User: The target is a response regulator domain-containing protein from Methanobacteriaceae.

Target sequence: MKNTILIVEDESITALDLKFTLEELGYDVVGIADNGKDAINLAAELSPDLTIMDIHLKGEMTGIDASKRLSELNLPCIFLTAYSDDNTFNEVLESSSYGFITKPFNKRTIGLNVDFAIKRSKVDAEKLNMAQGFVKGK

Starting minibinder sequence: MTEEEKKKAAKEAKEYIKSYYKENNLEDEETLEELDELDDESMLAYAKKKDGYTYYMVAGFIFRVP

Folding the sequences together gives this model.
Amino acid sequence: MKNTILIVEDESITALDLKFTLEELGYDVVGIADNGKDAINLAAELSPDLTIMDIHLKGEMTGIDASKRLSELNLPCIFLTAYSDDNTFNEVLESSSYGFITKPFNKRTIGLNVDFAIKRSKVDAEKLNMAQGFVKGK
Amino acid sequence: MTEEEKKKAAKEAKEYIKSYYKENNLEDEETLEELDELDDESMLAYAKKKDGYTYYMVAGFIFRVP
Repeated sequence: MKNTILIVEDESITALDLKFTLEELGYDVVGIADNGKDAINLAAELSPDLTIMDIHLKGEMTGIDASKRLSELNLPCIFLTAYSDDNTFNEVLESSSYGFITKPFNKRTIGLNVDFAIKRSKVDAEKLNMAQGFVKGK
Repeated sequence: MTEEEKKKAAKEAKEYIKSYYKENNLEDEETLEELDELDDESMLAYAKKKDGYTYYMVAGFIFRVP
């Protein structure tokens, strides 16, 4: 059973490159959004195992803003970011994301960051269900 | 960061991540082997000095060194 990924990136060449790489790694890319509002709607509809979110989306909603909305829905997120973007460092550091991938990216770092983010998010989801009184598989 | 500092930071991050995998029953030999093969530059692709510490992120964890 393949883990599902939502891509949020407004540069289509980058989005397709990421999609192709993820598919080579055995993931199912269930959608691509190019703005934060559509990303939230798609994530809520599709409940992906992970959303990969560009920090710098066009429009009024940044990737950081969108990730906060996804976190409220318990939908895990990691960021795509440019290495030299110092202005967003503190926002990423204080975010509830499961990390980030720097551009330019390669297959090894995508694979490692995505695998770990999905596994870590499932551990956190198990802990949350227990805290809310849900017992899944007891 | 110096090359020596990078090597030490990378080693500490790898050991922490492996411990996390083990403690949470997430051990995946392929993923852990990929982690061991990750070079220091790739592990520390985004490192930032703040408040007297150097912060870096690996596999979703934020680490800091003085």

All structures and binding outcomes discussed here are computed rather than measured.

What does I17R/Y46R in the binder do to the strength of the complex?

Reply: Nothing notable is predicted, so the starting design remains the parent sequence. In helix 1, R17 keeps isoleucine's contact with target F116 and adds a hydrogen bond to target N113. In strand 1, R46 still lies against target F89, moves its hydrogen bond from the backbone of target D85 to that of S84, and forms a salt bridge with target D86. Binder M57 loses target V92, so gains and losses may cancel.

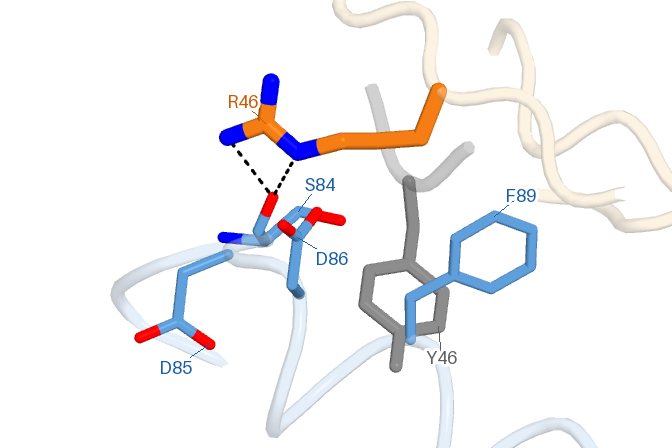
Y46R near target S84, D85, D86 and F89, with the old binder overlaid on the new pose, the old side chain gray, the new one orange and target residues blue. Throughout, dashed lines are the polar contacts of just the one model drawn; the text counts only contacts that most of the models share.

User: What does T31V do to affinity for the target?

Reply: It raises predicted affinity, and this variant becomes the parent sequence. T31, in helix 2, only grazes target L112 and D115, whereas valine rests against D115. Binder Y16 also gains contact with target F116. Replacing a hydroxyl with a methyl may help this helix settle against the target.

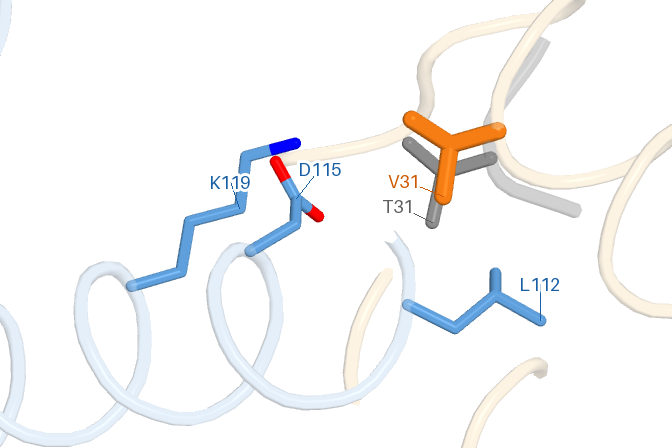
T31V beside target L112, D115 and K119.

User: Tell me whether the L38W/I62E variant gains or loses affinity.

Reply: It loses predicted affinity and is set aside. In a loop, W38 keeps leucine's contacts with target R108 and L112 and adds T109. In strand 3, I62 lies against target G99 and F100, its backbone hydrogen bonding to R120, while E62 meets target L93 instead. Removing a hydrophobic neighbor of F100 is a plausible cost, though the bulky tryptophan may contribute.

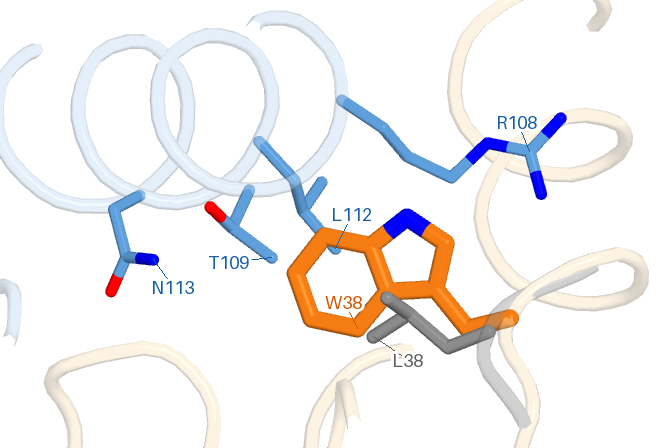
L38W with target R108, T109, L112 and N113.

User: What does Y20R/K48M do to the strength of the complex?

Reply: It is predicted to weaken it, so the parent sequence stays. Y20 in helix 1 normally contacts target F116 and R120, and K48 in strand 1 touches target F89 and hydrogen bonds to N90. The variant cannot be placed reliably on the target, so its contacts are unknown and neither mutation can be singled out.

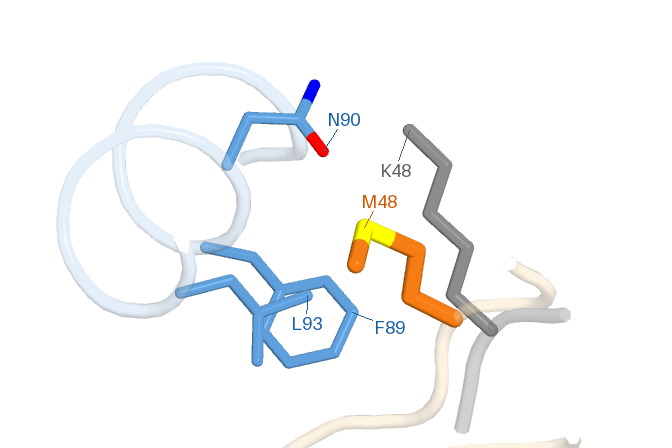
K48M overlaid on the earlier design's pose, near target F89, N90 and L93.

User: How does V31K affect affinity for the target?

Reply: It leaves predicted affinity about the same, and V31 is retained. Lysine also rests against target D115, perhaps using its hydrocarbon stem as valine uses its methyls. Binder D28 gains a salt bridge with target K119, which may offset binder Y16, E34 and L35 losing target F116, R108 and L112, respectively.

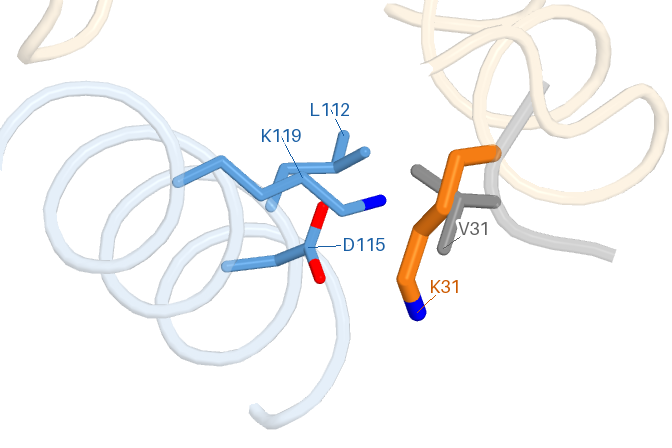
V31K beside target L112, D115 and K119.

User: Does the K50H variant gain or lose affinity?

Reply: Neither; computed affinity is essentially unchanged, and K50 stays. This strand 1 lysine forms a salt bridge with target E94, while histidine finds no lasting partner. Elsewhere, binder Y55 and I62 gain target F89, but the backbone hydrogen bonds from binder A59 and G60 to target N113 and F100 disappear. The salt bridge appears dispensable.

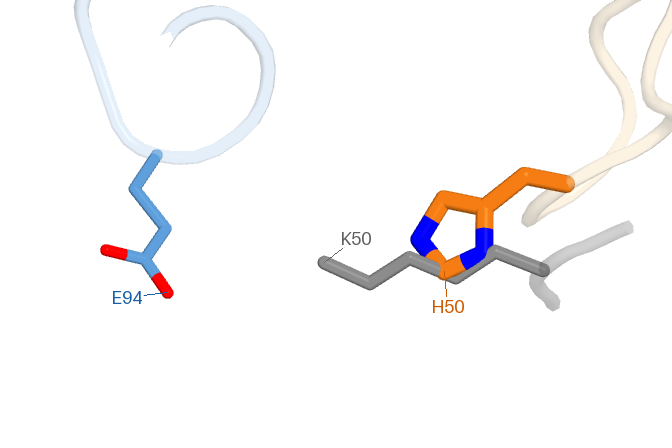
K50H near target E94.

User: What does L26Y/F61S do to the strength of the complex?

Reply: It weakens the modelled complex, and neither mutation is kept. In a loop, Y26 preserves leucine's contact with target K119, hydrogen bonds to its backbone and reaches V123. In strand 3, F61 covers target L112, N113 and F116, whereas serine touches target I101 and hydrogen bonds to N113. The new polar bonds may not repay the loss of a ring on that largely hydrophobic patch, though the mutations are not tested separately.

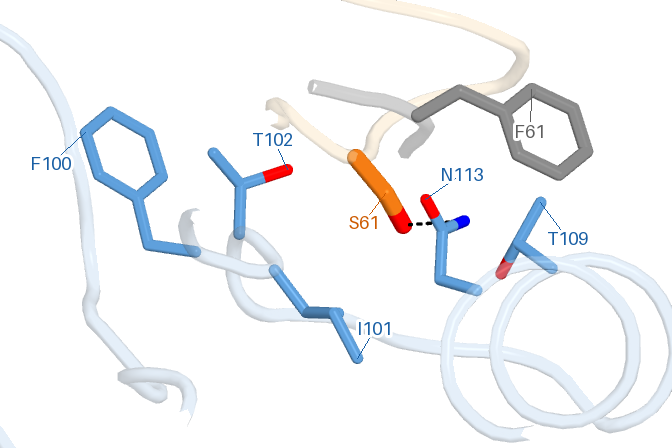
F61S near target F100, I101, T102, T109 and N113, with the old binder overlaid on the new pose.

User: What does Y21E do to affinity for the target?

Reply: It sharply reduces predicted affinity, so Y21 stays. This helix 1 tyrosine hydrogen bonds to target D115 and lies against F116 and K119. No dependable binding arrangement emerges with glutamate. It probably both removes aromatic packing and brings a repelling negative charge toward D115.

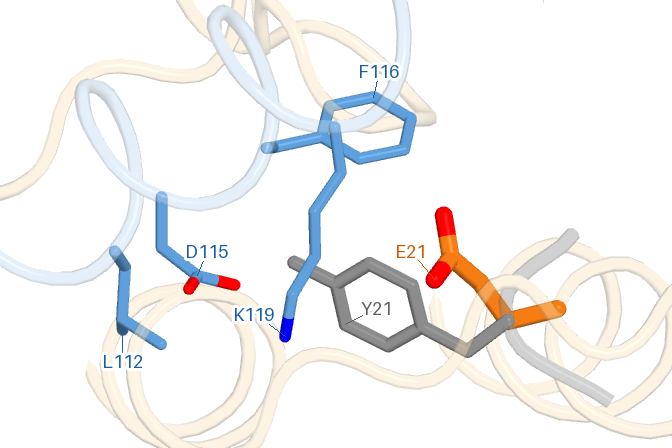
Y21E overlaid on the earlier design's pose, near target L112, D115, F116 and K119.

User: Tell me whether M57G gains or loses affinity.

Reply: It gains predicted affinity and joins T31V in the parent sequence. M57 in strand 2 contacts target F89, V92 and F100, while glycine merely brushes F89. Binder Y46 now reaches target F100, and binder K48 shifts its packing from target F89 to N90 and L93. Removing a side chain may let its neighbors fit better, even when it makes contacts of its own.

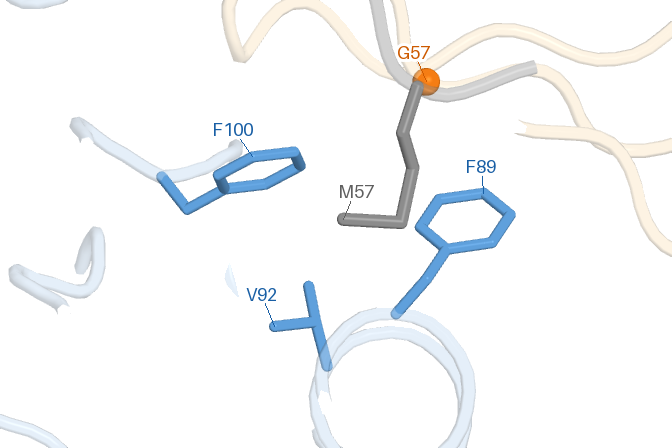
M57G with target F89, V92 and F100.

User: What does D28H/F61L do to the strength of the complex?

Reply: It weakens it in the prediction, leaving the parent sequence unchanged. Loop residue 28 loses its faint contact with target K119. L61 keeps target N113 and F116 and makes backbone hydrogen bonds to target F100 and N113, but no longer reaches L112. The packing that binder Y46 and K48 gain with M57G also disappears. Leucine may fill this site less well than phenylalanine, although H28 could share responsibility.

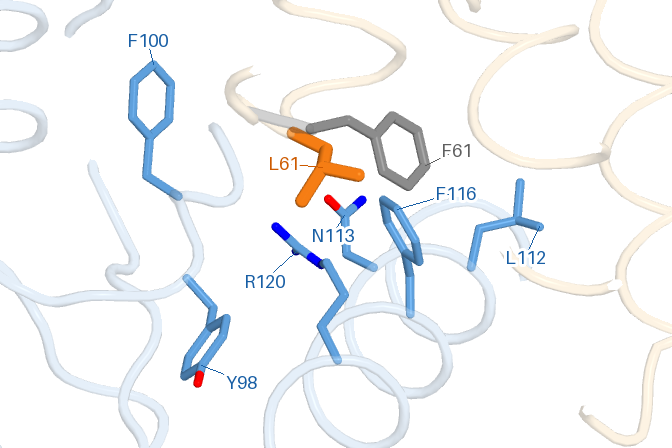
F61L among target Y98, F100, L112, N113, F116 and R120.

User: How does L26N/G57L affect affinity for the target?

Reply: It greatly reduces predicted affinity and is not carried forward. In the parent sequence, L26 holds target K119 through packing and a backbone hydrogen bond, and G57 just skims target F89. The variant's placement is too uncertain to read contacts from. Renewed bulk at 57, a polar residue at 26, or both could be responsible.

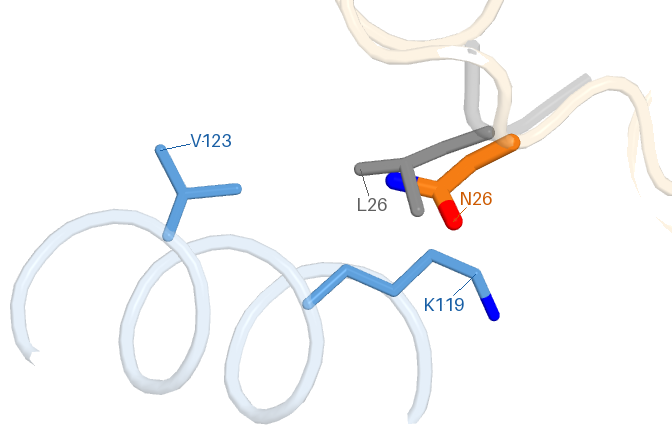
L26N near target K119 and V123.

User: Does the Y46N variant gain or lose affinity?

Reply: It loses predicted affinity, so Y46 stays. Tyrosine spans target S84, D85, F89 and F100 and hydrogen bonds to the S84 backbone. Asparagine retains only F89. Reach seems to matter, since the long arginine in I17R/Y46R also bonds to that backbone and is tolerated.

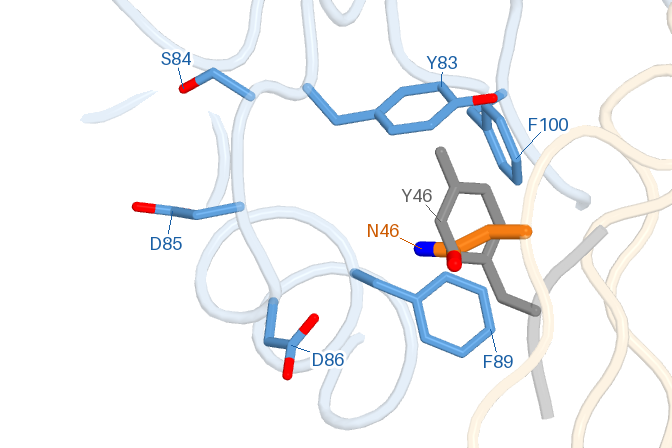
Y46N with target Y83, S84, D85, D86, F89 and F100.

User: What does I17L/L38F do to the strength of the complex?

Reply: It is expected to weaken it, and both mutations are dropped. L17 still meets target F116, F38 still meets target R108 and L112, and the backbone of binder E37 gains a hydrogen bond to R108. These contacts do not explain the decline.

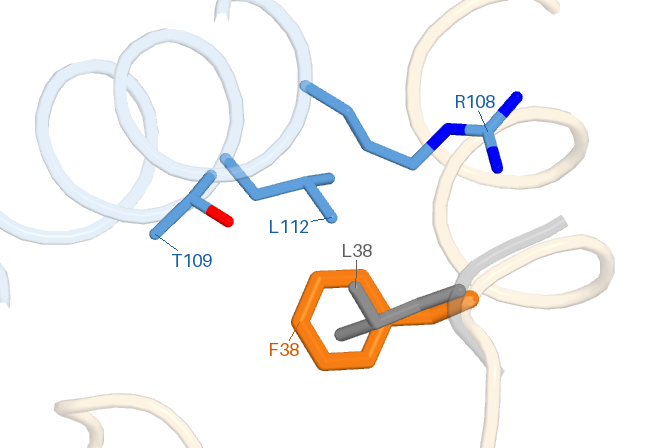
L38F beside target R108, T109 and L112.

User: What does I17V/L44E do to affinity for the target?

Reply: It raises predicted affinity, and both mutations enter the parent sequence. The smaller valine keeps isoleucine's contact with target F116. In a loop, E44 only brushes target S84 and T102, as leucine does. The contacts reveal neither the reason for the gain nor which mutation supplies it.

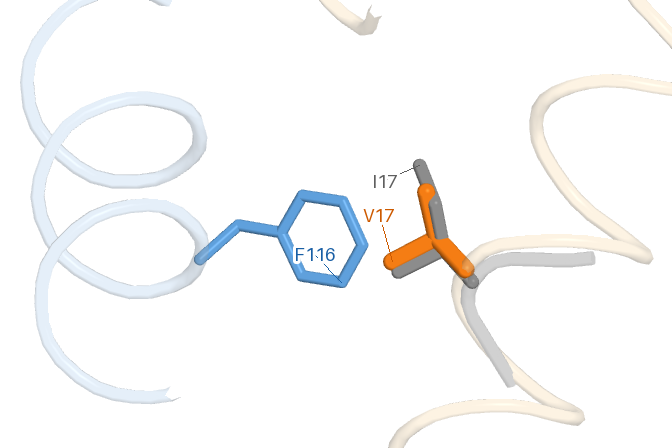
I17V beside target F116.

User: Tell me whether V17Y/E44R gains or loses affinity.

Reply: It loses a great deal of predicted affinity, so V17 and E44 stay. Y17 still touches target F116, but binder Y16 no longer does. R44 reverses the charge and grazes target T102 without reaching S84. A rigid ring at 17 might crowd Y16 where the earlier, flexible arginine could adapt, but these modest contact changes leave the size of the loss unexplained.

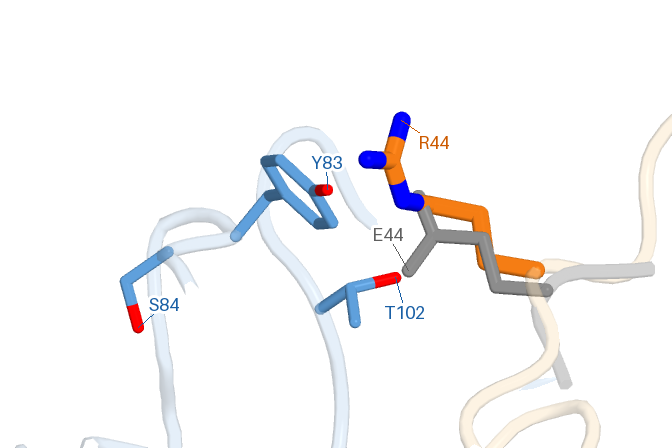
E44R near target Y83, S84 and T102.

User: What does D28N/A59N do to the strength of the complex?

Reply: It strengthens the modelled complex, and this variant becomes the parent sequence. Both positions lie in loops. N28 gives up a marginal contact with target K119, and N59 keeps alanine's backbone hydrogen bond to target N113. Binder Y21 gains a hydrogen bond to the backbone of target F116 but loses K119, and binder V31 loses target D115. The benefit may be indirect and cannot be assigned to either mutation.

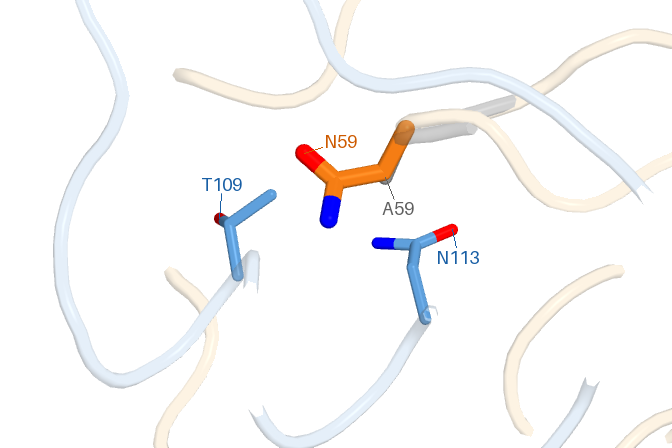
A59N near target T109 and N113.

User: How does Y21R affect affinity for the target?

Reply: It reduces predicted affinity, and Y21 is retained. Arginine turns the hydrogen bond with target D115 into a salt bridge and still touches F116, but loses the bond to that residue's backbone. Binder Y46 and I62 also lose their hydrogen bonds to target S84 and R120. Together with Y21E, this suggests that the site prefers tyrosine's ring and hydroxyl to either charge.

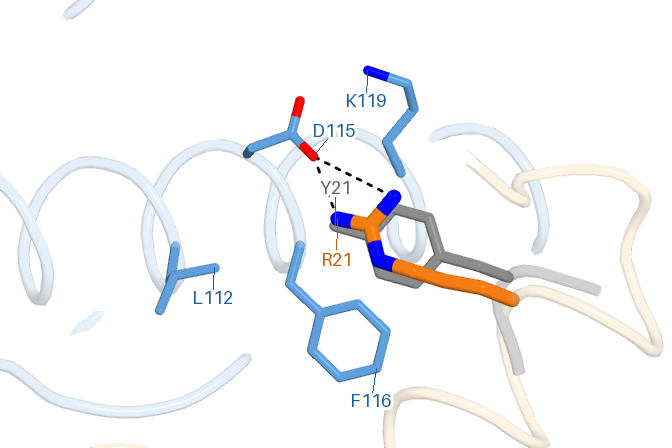
Y21R with target L112, D115, F116 and K119.

User: Does the I62S variant gain or lose affinity?

Reply: It loses predicted affinity, so I62 stays. Serine still touches target F100 and makes backbone hydrogen bonds to F100 and N113, but gives up isoleucine's contacts with target G99 and R120. Binder Y46 also loses target S84 and D85. As with the variant containing I62E, a polar side chain may seat strand 3 less well than a hydrophobic one.

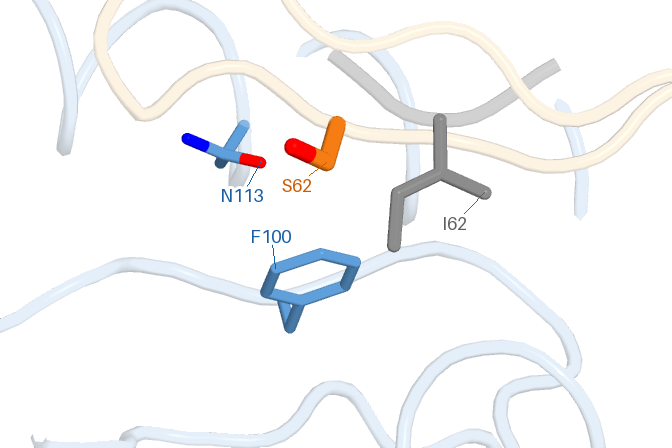
I62S near target F100 and N113, with the old binder overlaid on the new pose.

User: Which design is best overall?

Reply: The I17V/D28N/T31V/L44E/M57G/A59N variant, which is predicted to bind far better than the starting design and has a confidently modelled interface.

Final sequence: MTEEEKKKAAKEAKEYVKSYYKENNLENEEVLEELDELDDESMEAYAKKKDGYTYYGVNGFIFRVP

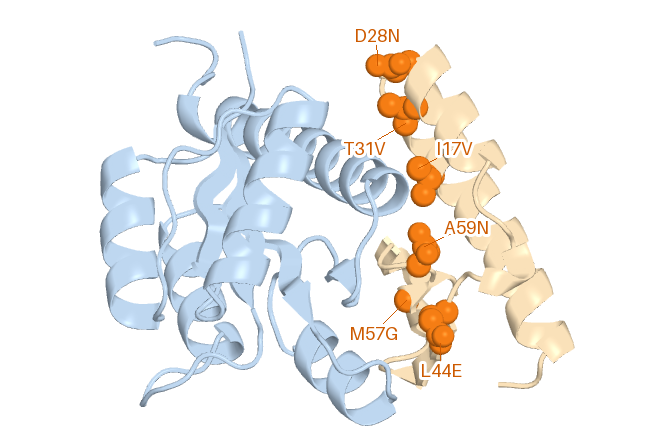
The whole final complex, with the target pale blue, the binder pale orange and side chains that differ from the start as orange spheres.

User: What does this target want from a binder?

Reply: The predictions favor aromatic and hydrophobic cover for the target helix bearing L112 and F116. Binder Y16, V17, Y20, Y21 and F61 surround F116, while binder L35 and L38 meet L112 and binder E34 pairs with target R108. Tyrosine is especially favored at 21, where it also hydrogen bonds to target D115.

Along the binder's strands, they favor a long side chain at 46 that reaches the backbone of target S84, and hydrophobic isoleucine at 62 against target G99 and F100. Glycine beats methionine at 57, and in helix 2 valine beats threonine at 31. I17V/L44E and D28N/A59N are supported only as pairs.

The predictions argue against charge at binder position 21 and short polar residues at 46 or 62. Less certainly, because the evidence comes from paired mutations, they also disfavor rings at 17 or 38, renewed bulk at 57, and replacing Y20, L26 or F61.